# Nanobody substitutions against the KH domain of ribosomal protein uS3

The target was the type-2 KH domain of small ribosomal subunit protein uS3 from Wigglesworthia glossinidia brevipalpis. Its binding site comprised the edge of a β-sheet and the helices and loop beside it. The binder was a 125-residue nanobody (VHH).

Target sequence: VREFLKKSLSKAYVSKLIIERPAKSIRINIYTARPGIVIGRKGEDVDKLRKEISNITGVPAQISITEIK

Starting nanobody: QVQLVESGGGSVQAGGSLRLSCAASGQTIEDYTVGWFRQAPGKEREGVAALREKRGLTYYADSVKGRFTVSLDNAKNTVYLQMNSLKPEDTALYYCAATDRDISRPFDPEEYDYWGQGTQVTVSA

In silico complex, binder last:
Amino acid sequence: VREFLKKSLSKAYVSKLIIERPAKSIRINIYTARPGIVIGRKGEDVDKLRKEISNITGVPAQISITEIK
Amino acid sequence: QVQLVESGGGSVQAGGSLRLSCAASGQTIEDYTVGWFRQAPGKEREGVAALREKRGLTYYADSVKGRFTVSLDNAKNTVYLQMNSLKPEDTALYYCAATDRDISRPFDPEEYDYWGQGTQVTVSA
Repeated sequence: VREFLKKSLSKAYVSKLIIERPAKSIRINIYTARPGIVIGRKGEDVDKLRKEISNITGVPAQISITEIK
Repeated sequence: QVQLVESGGGSVQAGGSLRLSCAASGQTIEDYTVGWFRQAPGKEREGVAALREKRGLTYYADSVKGRFTVSLDNAKNTVYLQMNSLKPEDTALYYCAATDRDISRPFDPEEYDYWGQGTQVTVSA
């Protein structure tokens, strides 16, 4: 999962990536100065990312984005 | 059309906690992006946290990450902002806002169509 995320977010200026595994789910915490690149047009990119992570891990995925100034 | 009413504001000492509520009526808020904004006197309104529940997405400003948590209680049609470890710098009028559009700038107030009236949070040293 971490290597997939590093590749998928390689151009999104991510400063920190924290992966948590709460009971029967996965939470991805993305810290970026450019949240718009992660989110994509009308949220399409982040929704696709969430679905791909859920497919890879077999559990529901949640994404939290923190905007760094 | 959705109507939003904030509550839960008040005065607290630094280090304390408050939970703000954004009660929605008219529509199921789970289908919306909901954002929390704040405005201190003499400052611009700034985004604090946002939630797109059905997409499993949350957003936080760096200044509140780890201290604030946004969540939704679908049965009560209410979005919460749990604020822990409060600081005097968190003193502001807090607003909830909502839109049913998918957005790429969750902390841009212009992205949101519906707004509450605000609830005051005051944190004393």

Numbering is sequential along each chain and follows no antibody scheme. All structures and binding outcomes here were predicted computationally, and none was measured in an assay.

In the starting model, binder G56, T58, Y60 and D62, running from CDR2 into the framework, paired backbone to backbone with the target strand at I63, I65 and E67. Binder L57 lay against target V46 and I63, and binder Y59 against target I39 and I65. Binder R55 formed a salt bridge with target D47, while CDR3 reached target I39 and K42. Each candidate was made from the best design at that point, called the parent. All substitutions were in the binder.

## Y59H

The prediction for Y59H was reduced binding. The tyrosine had rested on target I39 and I65, whereas the histidine variant could not be placed reliably. A smaller, more polar ring probably suited these hydrophobic side chains poorly. The starting design remained the parent.

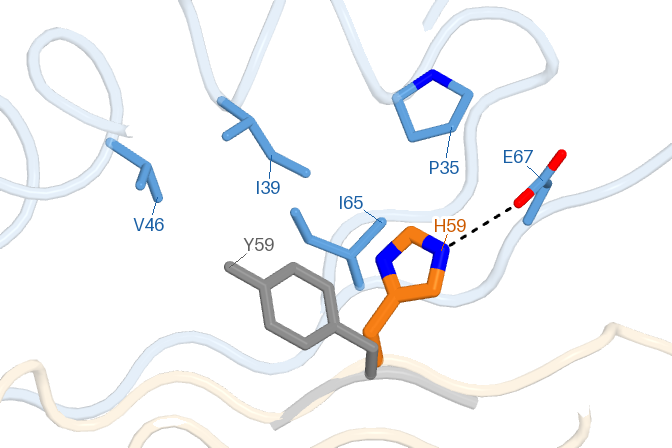
Y59H with the old side chain in gray, the new one in orange, and target P35, I39, V46, I65 and E67 in blue. The close-ups each come from a single predicted structure, whose polar contacts are dashed; the text goes by what most predictions agree on, which may be fewer bonds.

## S104D and F107M

What S104D and F107M did was sharply reduce predicted binding. Binder S104 had only grazed target G36, I39, G40 and K42, and binder F107 had only grazed target E67, yet the candidate had no dependable binding mode. Such light contacts did not explain the loss, and both substitutions were dropped.

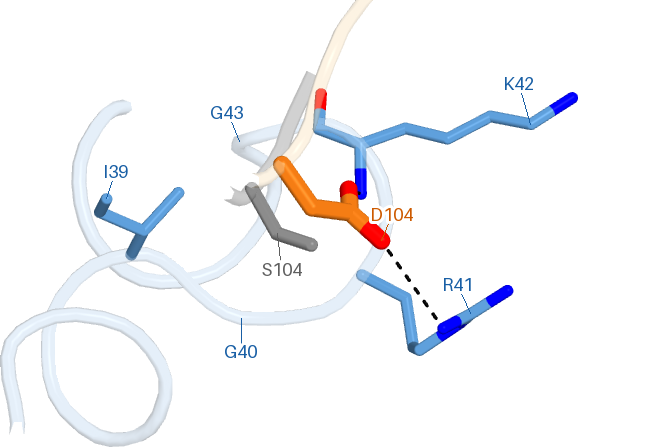
S104D beside the target stretch from I39 to G43.

## G56H, D102N and I103T

With G56H, D102N and I103T in place, the binder was predicted to outperform the parent. H56 kept the backbone pairing with target I63 and added contact with target R50 and Q62, plausibly covering surface that glycine had left bare. N102 stayed against target K42, T103 remained peripheral, and binder S104 settled onto target I39. No substitution could be credited alone, and all three were carried forward.

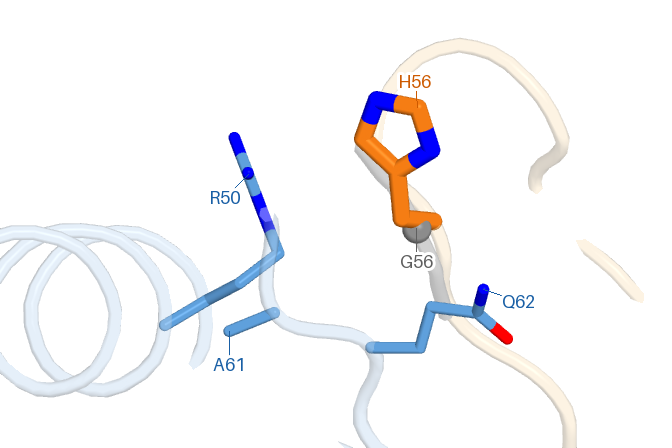
G56H with target R50, A61 and Q62.

## R55L and H56L

Predicted affinity with R55L and H56L was improved. L55 traded the salt bridge to target D47 for packing against that residue, while keeping a backbone hydrogen bond to target R50. L56 retained contact with target R50 and the pairing with I63. The salt bridge thus appeared dispensable, perhaps because exposed ion pairs gain little over contact with water. This candidate became the parent.

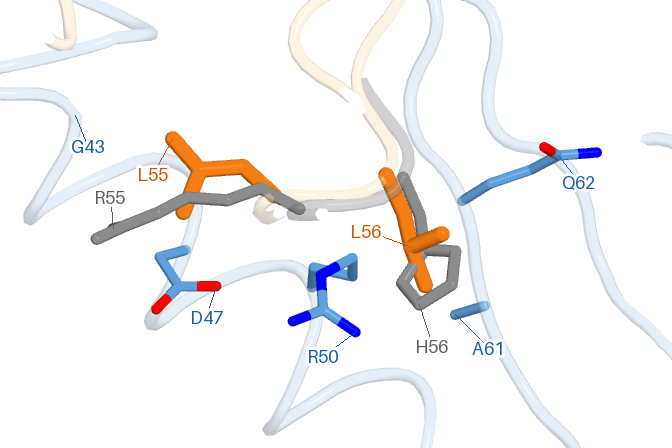
R55L and H56L with target G43, D47, R50, A61 and Q62.

## E30S and T99V

For E30S and T99V, the predicted call was enhanced binding. Neither position 30 in CDR1 nor position 99 in CDR3 touched the target consistently, before or after, although binder S104 gained contact with target R41. An indirect effect on loop shape was possible, but the contacts did not establish a cause. Both substitutions were kept.

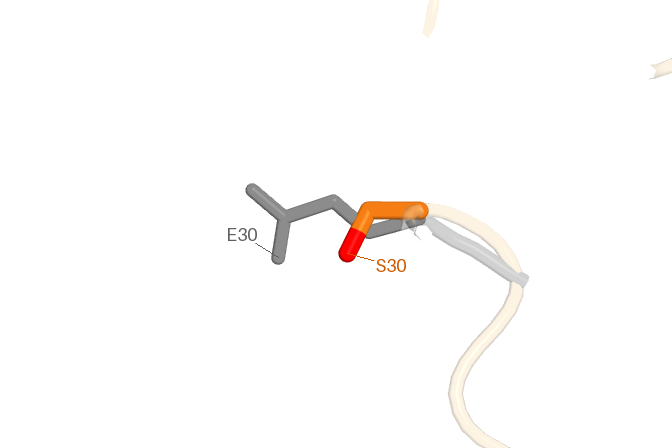
E30S, with no target residue near enough to be drawn.

## L57Y and Y59R

Together, L57Y and Y59R cut predicted binding severely. L57 had nestled against target V46, I63 and I65, while Y59 had covered target P35, I39 and I65 and hydrogen-bonded to E67. No credible complex emerged for the candidate. Extra bulk at 57, a charge at 59, or both may have disrupted this hydrophobic patch, and the parent was retained.

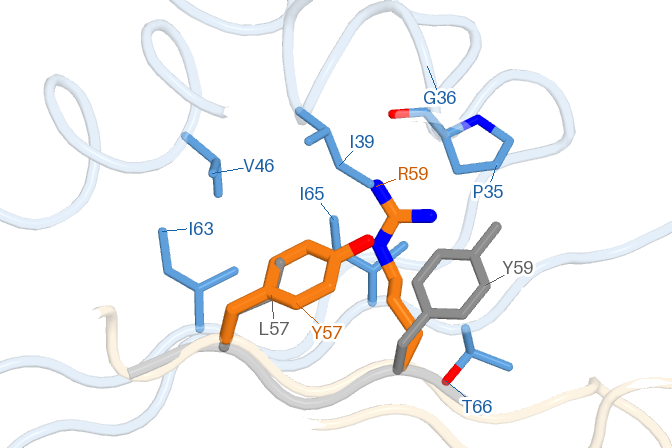
L57Y and Y59R laid onto the parent's pose, with target P35, I39, V46, I63 and I65.

## L56F and S104D

Carrying L56F and S104D, the binder roughly matched the parent in predicted binding. F56 kept target R50 and the pairing with I63 but lost Q62, and D104 kept target I39 but lost R41. Aspartate at 104 was therefore compatible with the modelled interface in this background, despite the earlier result alongside F107M. Neither substitution was adopted.

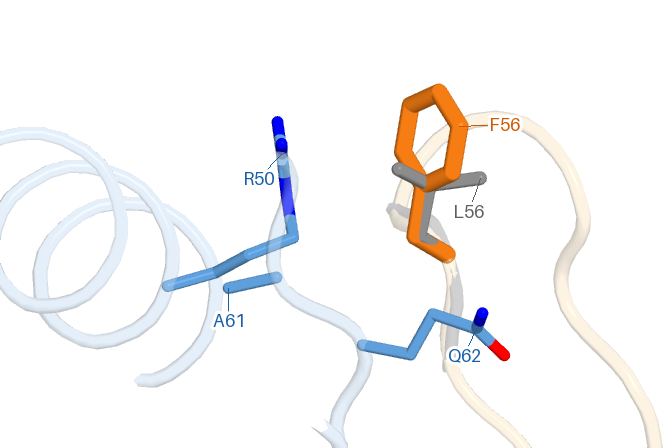
L56F with target R50, A61 and Q62.

## Y59M

Predicted affinity for Y59M was classed as improved. Methionine stayed against target P35 and I65, gave up I39, and lay along E67 instead of hydrogen-bonding to it. Binder L57 now reached target I39, and binder F107 met target E67. A flexible, nonpolar side chain seemed to fit this patch and let its neighbours settle, in a way that the more polar histidine and arginine probably could not. M59 was carried forward.

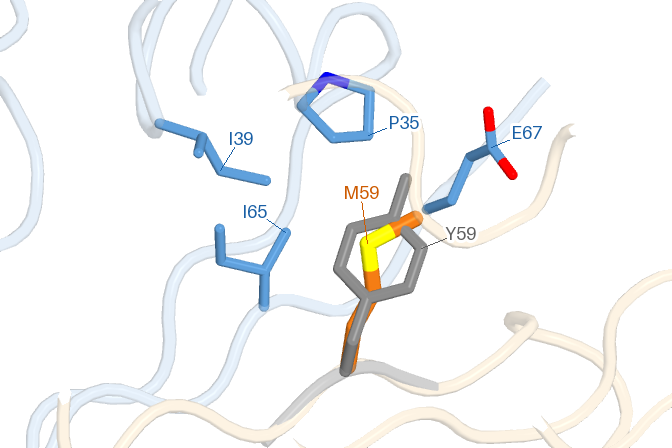
Y59M with target P35, I39, I65 and E67.

## L56F

What L56F did on its own was leave predicted binding about where it had been. The ring again lay against target R50 and lost Q62, with the backbone still bonded to target I63. A larger hydrophobic side chain apparently offered nothing beyond leucine, so L56 stayed.

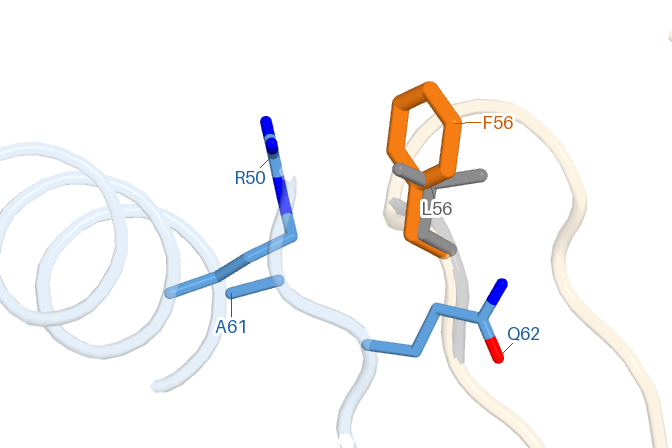
L56F beside target R50, A61 and Q62.

## L56P, N102L and S104N

With L56P, N102L and S104N, the binder was expected to underperform the parent. Proline, which has no backbone NH to donate, lost the pairing with target I63 and only brushed the nearby surface. L102 touched target I39, K42 and G43 but lost the hydrogen bond to the K42 backbone. N104 spread onto target G36 and G40, and binder L55 reached target V46. The added packing may not have repaid the lost hydrogen bonds, and the candidate was set aside.

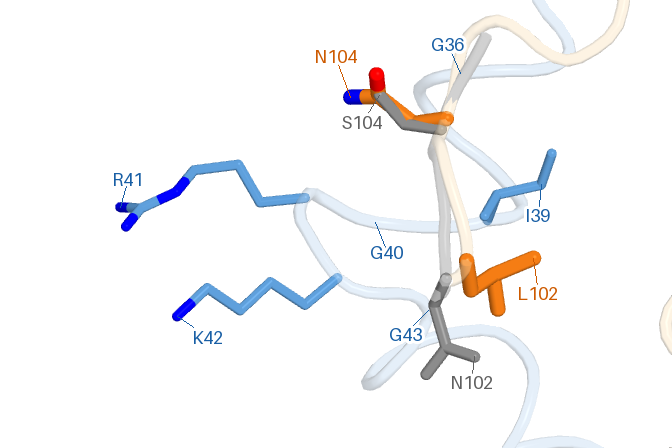
N102L and S104N with target G36 and the stretch from I39 to G43.

## L56H, N102H and S104R

Modelled affinity with L56H, N102H and S104R was compromised. H56 kept its backbone pairing but lost target Q62, and H102 touched target K42 without bonding to its backbone. R104 exchanged target R41 for G36, while binder L55 gained target G43. The missing hydrogen bond or a positive charge near target R41 and K42 could have contributed, though the effects were not separable. The parent was unchanged.

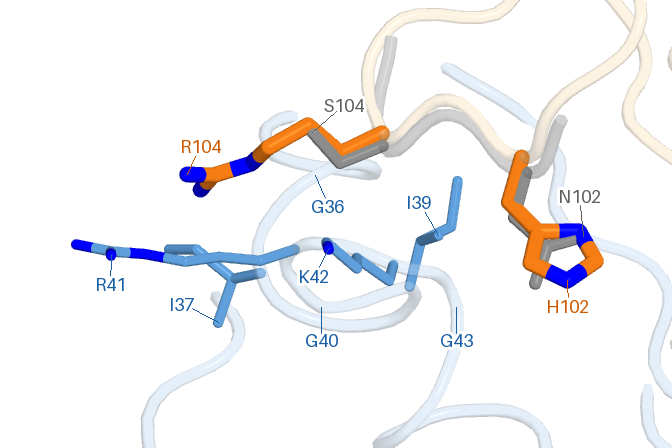
N102H and S104R with target G36, I39, R41 and K42.

## L55F and T103R

The prediction for L55F and T103R was weaker binding. F55 kept the leucine's contacts and added target G43, while R103, like threonine, only skimmed target I39 and R41. Binder L57 and S104, however, both lost their packing against target I39. The larger ring may have nudged the binder away from that residue, although an effect of the arginine could not be excluded. Neither was kept.

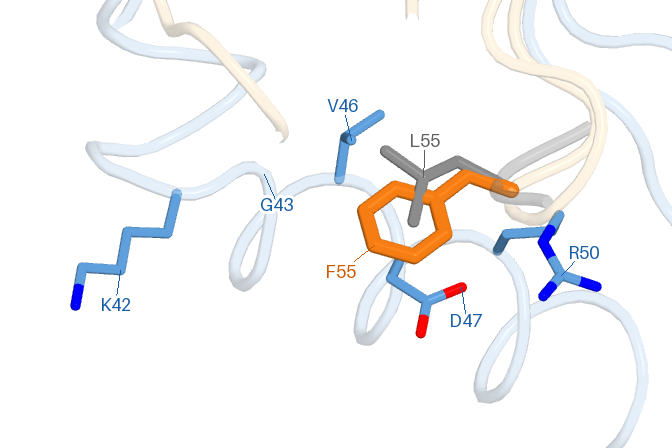
L55F with target K42, G43, V46, D47 and R50.

## L57D and T58K

The effect of L57D and T58K was a large drop in predicted binding. L57 had sat among target I39, V46, I63 and I65. T58 had paired with the backbone of target I63 and I65 and hydrogen-bonded to S64. The candidate found no reliable position on the target and was discarded. Burying a carboxylate among hydrophobic residues was a likely cause, though the lysine may have contributed.

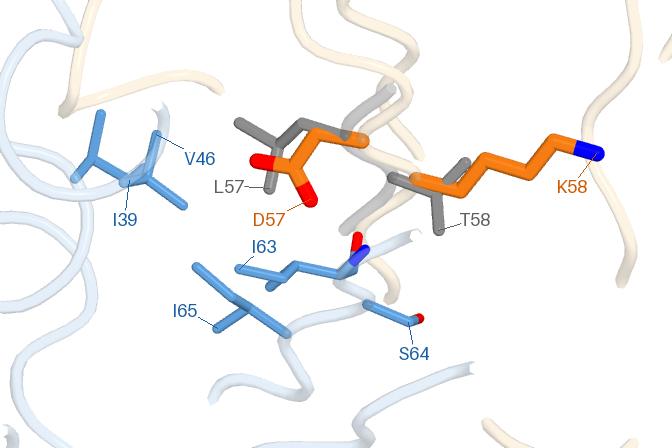
L57D and T58K laid onto the parent's pose, with target I39, V46, I63, S64 and I65.

## L57R

With L57R in place, the binder fell far behind the parent in predicted binding. Replacing the leucine that touched target I39, V46, I63 and I65 was enough by itself to leave the complex uncertain. Those aliphatic side chains presumably offered nothing to compensate for stripping water from a charged group. L57 was retained.

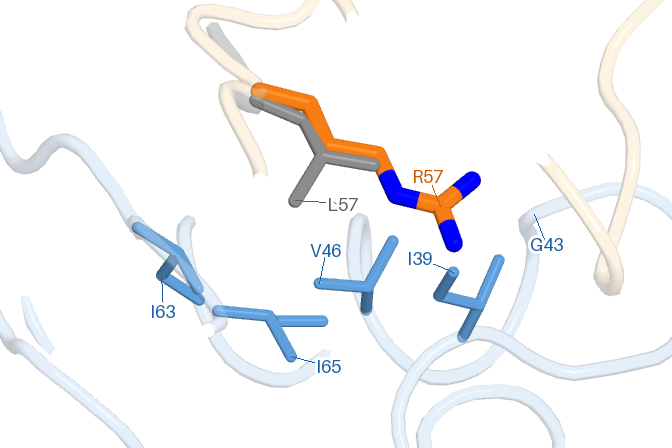
L57R laid onto the parent's pose, with target I39, G43, V46, I63 and I65.

## L55Y and T58N

Computed affinity for L55Y and T58N was reduced. N58 preserved the threonine's hydrogen bonds and also leaned on target S64, while Y55 added target G43. As with F55, binder L57 and S104 came away from target I39. The recurrence suggested that an aromatic ring at 55 disturbed neighbouring packing, although neither ring was tried alone. The parent stood.

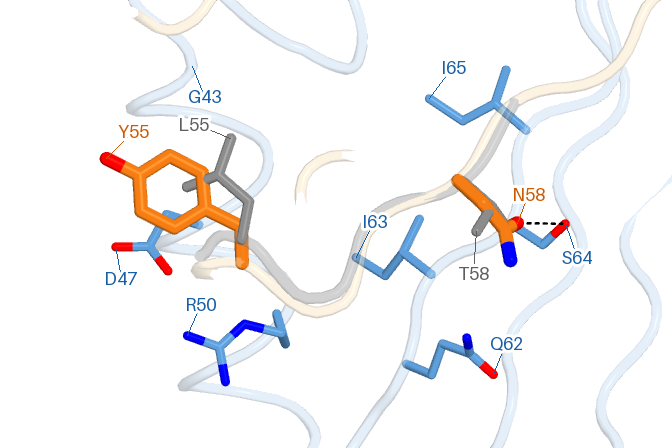
L55Y and T58N with target G43, D47, R50 and the strand from Q62 to I65.

## L57K

For L57K, the predicted call was greatly reduced binding. Where leucine had lain against target I39, V46, I63 and I65, lysine left no trustworthy bound arrangement. Its long hydrocarbon stem apparently could not offset its charged tip, in keeping with the arginine and aspartate variants. It was not adopted.

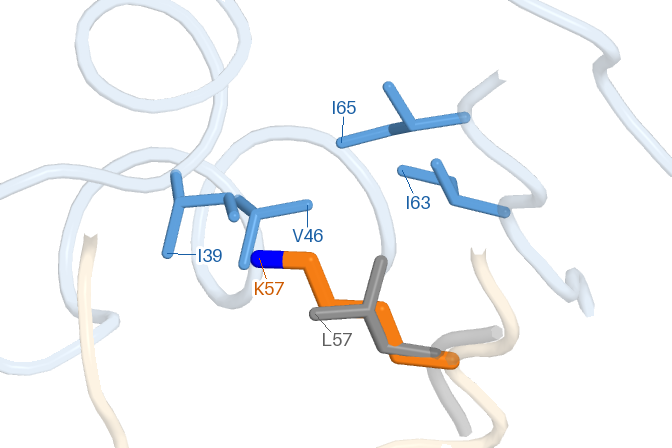
L57K laid onto the parent's pose, with target I39, V46, I63 and I65.

## T58Y and F107R

Together, T58Y and F107R left predicted binding essentially as it was. Y58 maintained the pairing with target I63 and I65 and replaced the hydrogen bond to S64 with packing on Q62 and S64. R107 stayed against target E67 and added a salt bridge to it. The changes may each have been neutral or may have cancelled, and the parent was kept.

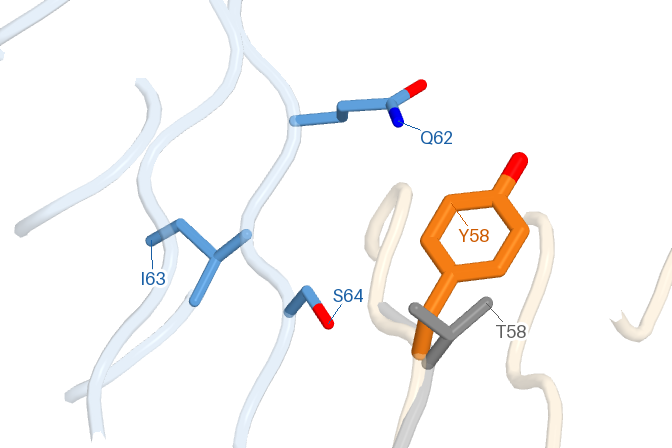
T58Y with target Q62, I63 and S64.

## L55A, L56T and T58D

With L55A, L56T and T58D, the binder was predicted to underperform the parent by a wide margin. A55 and T56 made only glancing contacts, and positions 56 and 58 both lost their pairing with target I63. Binder N102 left target K42, and binder K65 lost its hydrogen bond to target S64. New salt bridges joined binder D58 to target R27 and binder R52 to target D47, but apparently could not make up for a partly unzipped strand. The candidate was dropped.

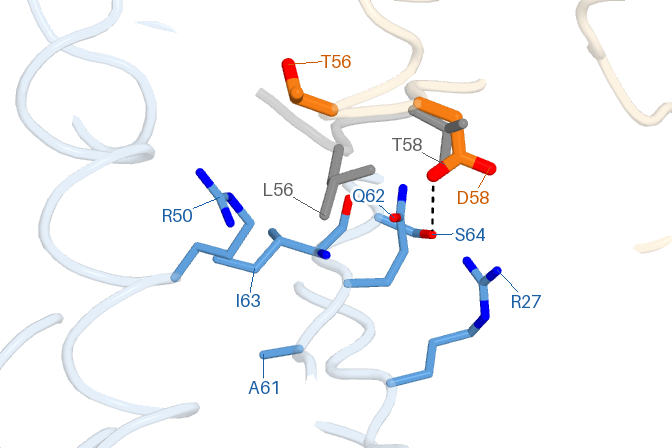
L56T and T58D with target R27, R50, Q62, I63 and S64.

## The final design

The best design was the candidate that introduced Y59M. Relative to the start it carried E30S, R55L, G56L, Y59M, T99V, D102N and I103T. Its predicted binding was far better than that of the starting nanobody, and its interface was modelled with confidence.

Final sequence: QVQLVESGGGSVQAGGSLRLSCAASGQTISDYTVGWFRQAPGKEREGVAALREKLLLTMYADSVKGRFTVSLDNAKNTVYLQMNSLKPEDTALYYCAAVDRNTSRPFDPEEYDYWGQGTQVTVSA

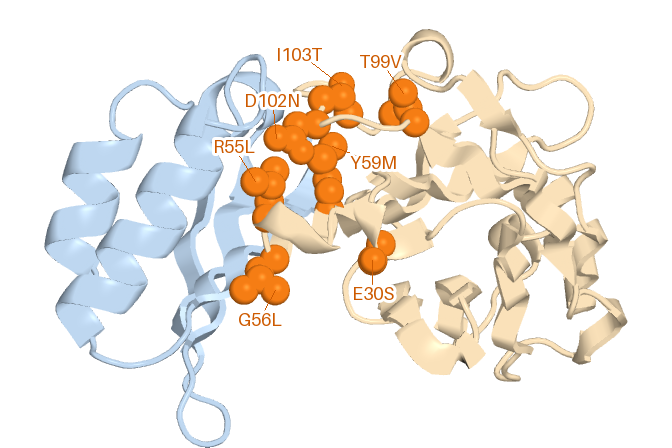
The whole final complex, with the target in pale blue, the binder in pale orange and the side chains that differ from the start as orange spheres.

## What the target wanted from a binder

The predictions favored a binder that extended the target's sheet, with the backbone at binder positions 56, 58, 60 and 62 paired to target I63, I65 and E67. Binder K65, which was never varied, added contacts with target N29, Y31, S64 and T66. Beside this pairing, they favored nonpolar side chains: leucine at 57 against target I39, V46, I63 and I65, and methionine at 59 against target P35, I65 and E67.

Evidence at the rim came mostly from combined substitutions. The preferred designs had leucine at 55 by target D47 and leucine at 56 by target R50, where phenylalanine did about as well. Position 58 appeared to accept threonine or tyrosine with its backbone pairing intact. In CDR3, the favored arrangement had asparagine at 102 bonded to the backbone of target K42, S104 and P106 against target I39, and F107 against target E67.

Above all, the predictions argued against a charge at 57. They also disfavored histidine at 59 and combinations containing Y57 and R59, an aromatic ring at 55, or changes that broke the pairing with target I63 or the hydrogen bond to target K42. No candidate that gained a salt bridge was predicted to bind better than its parent.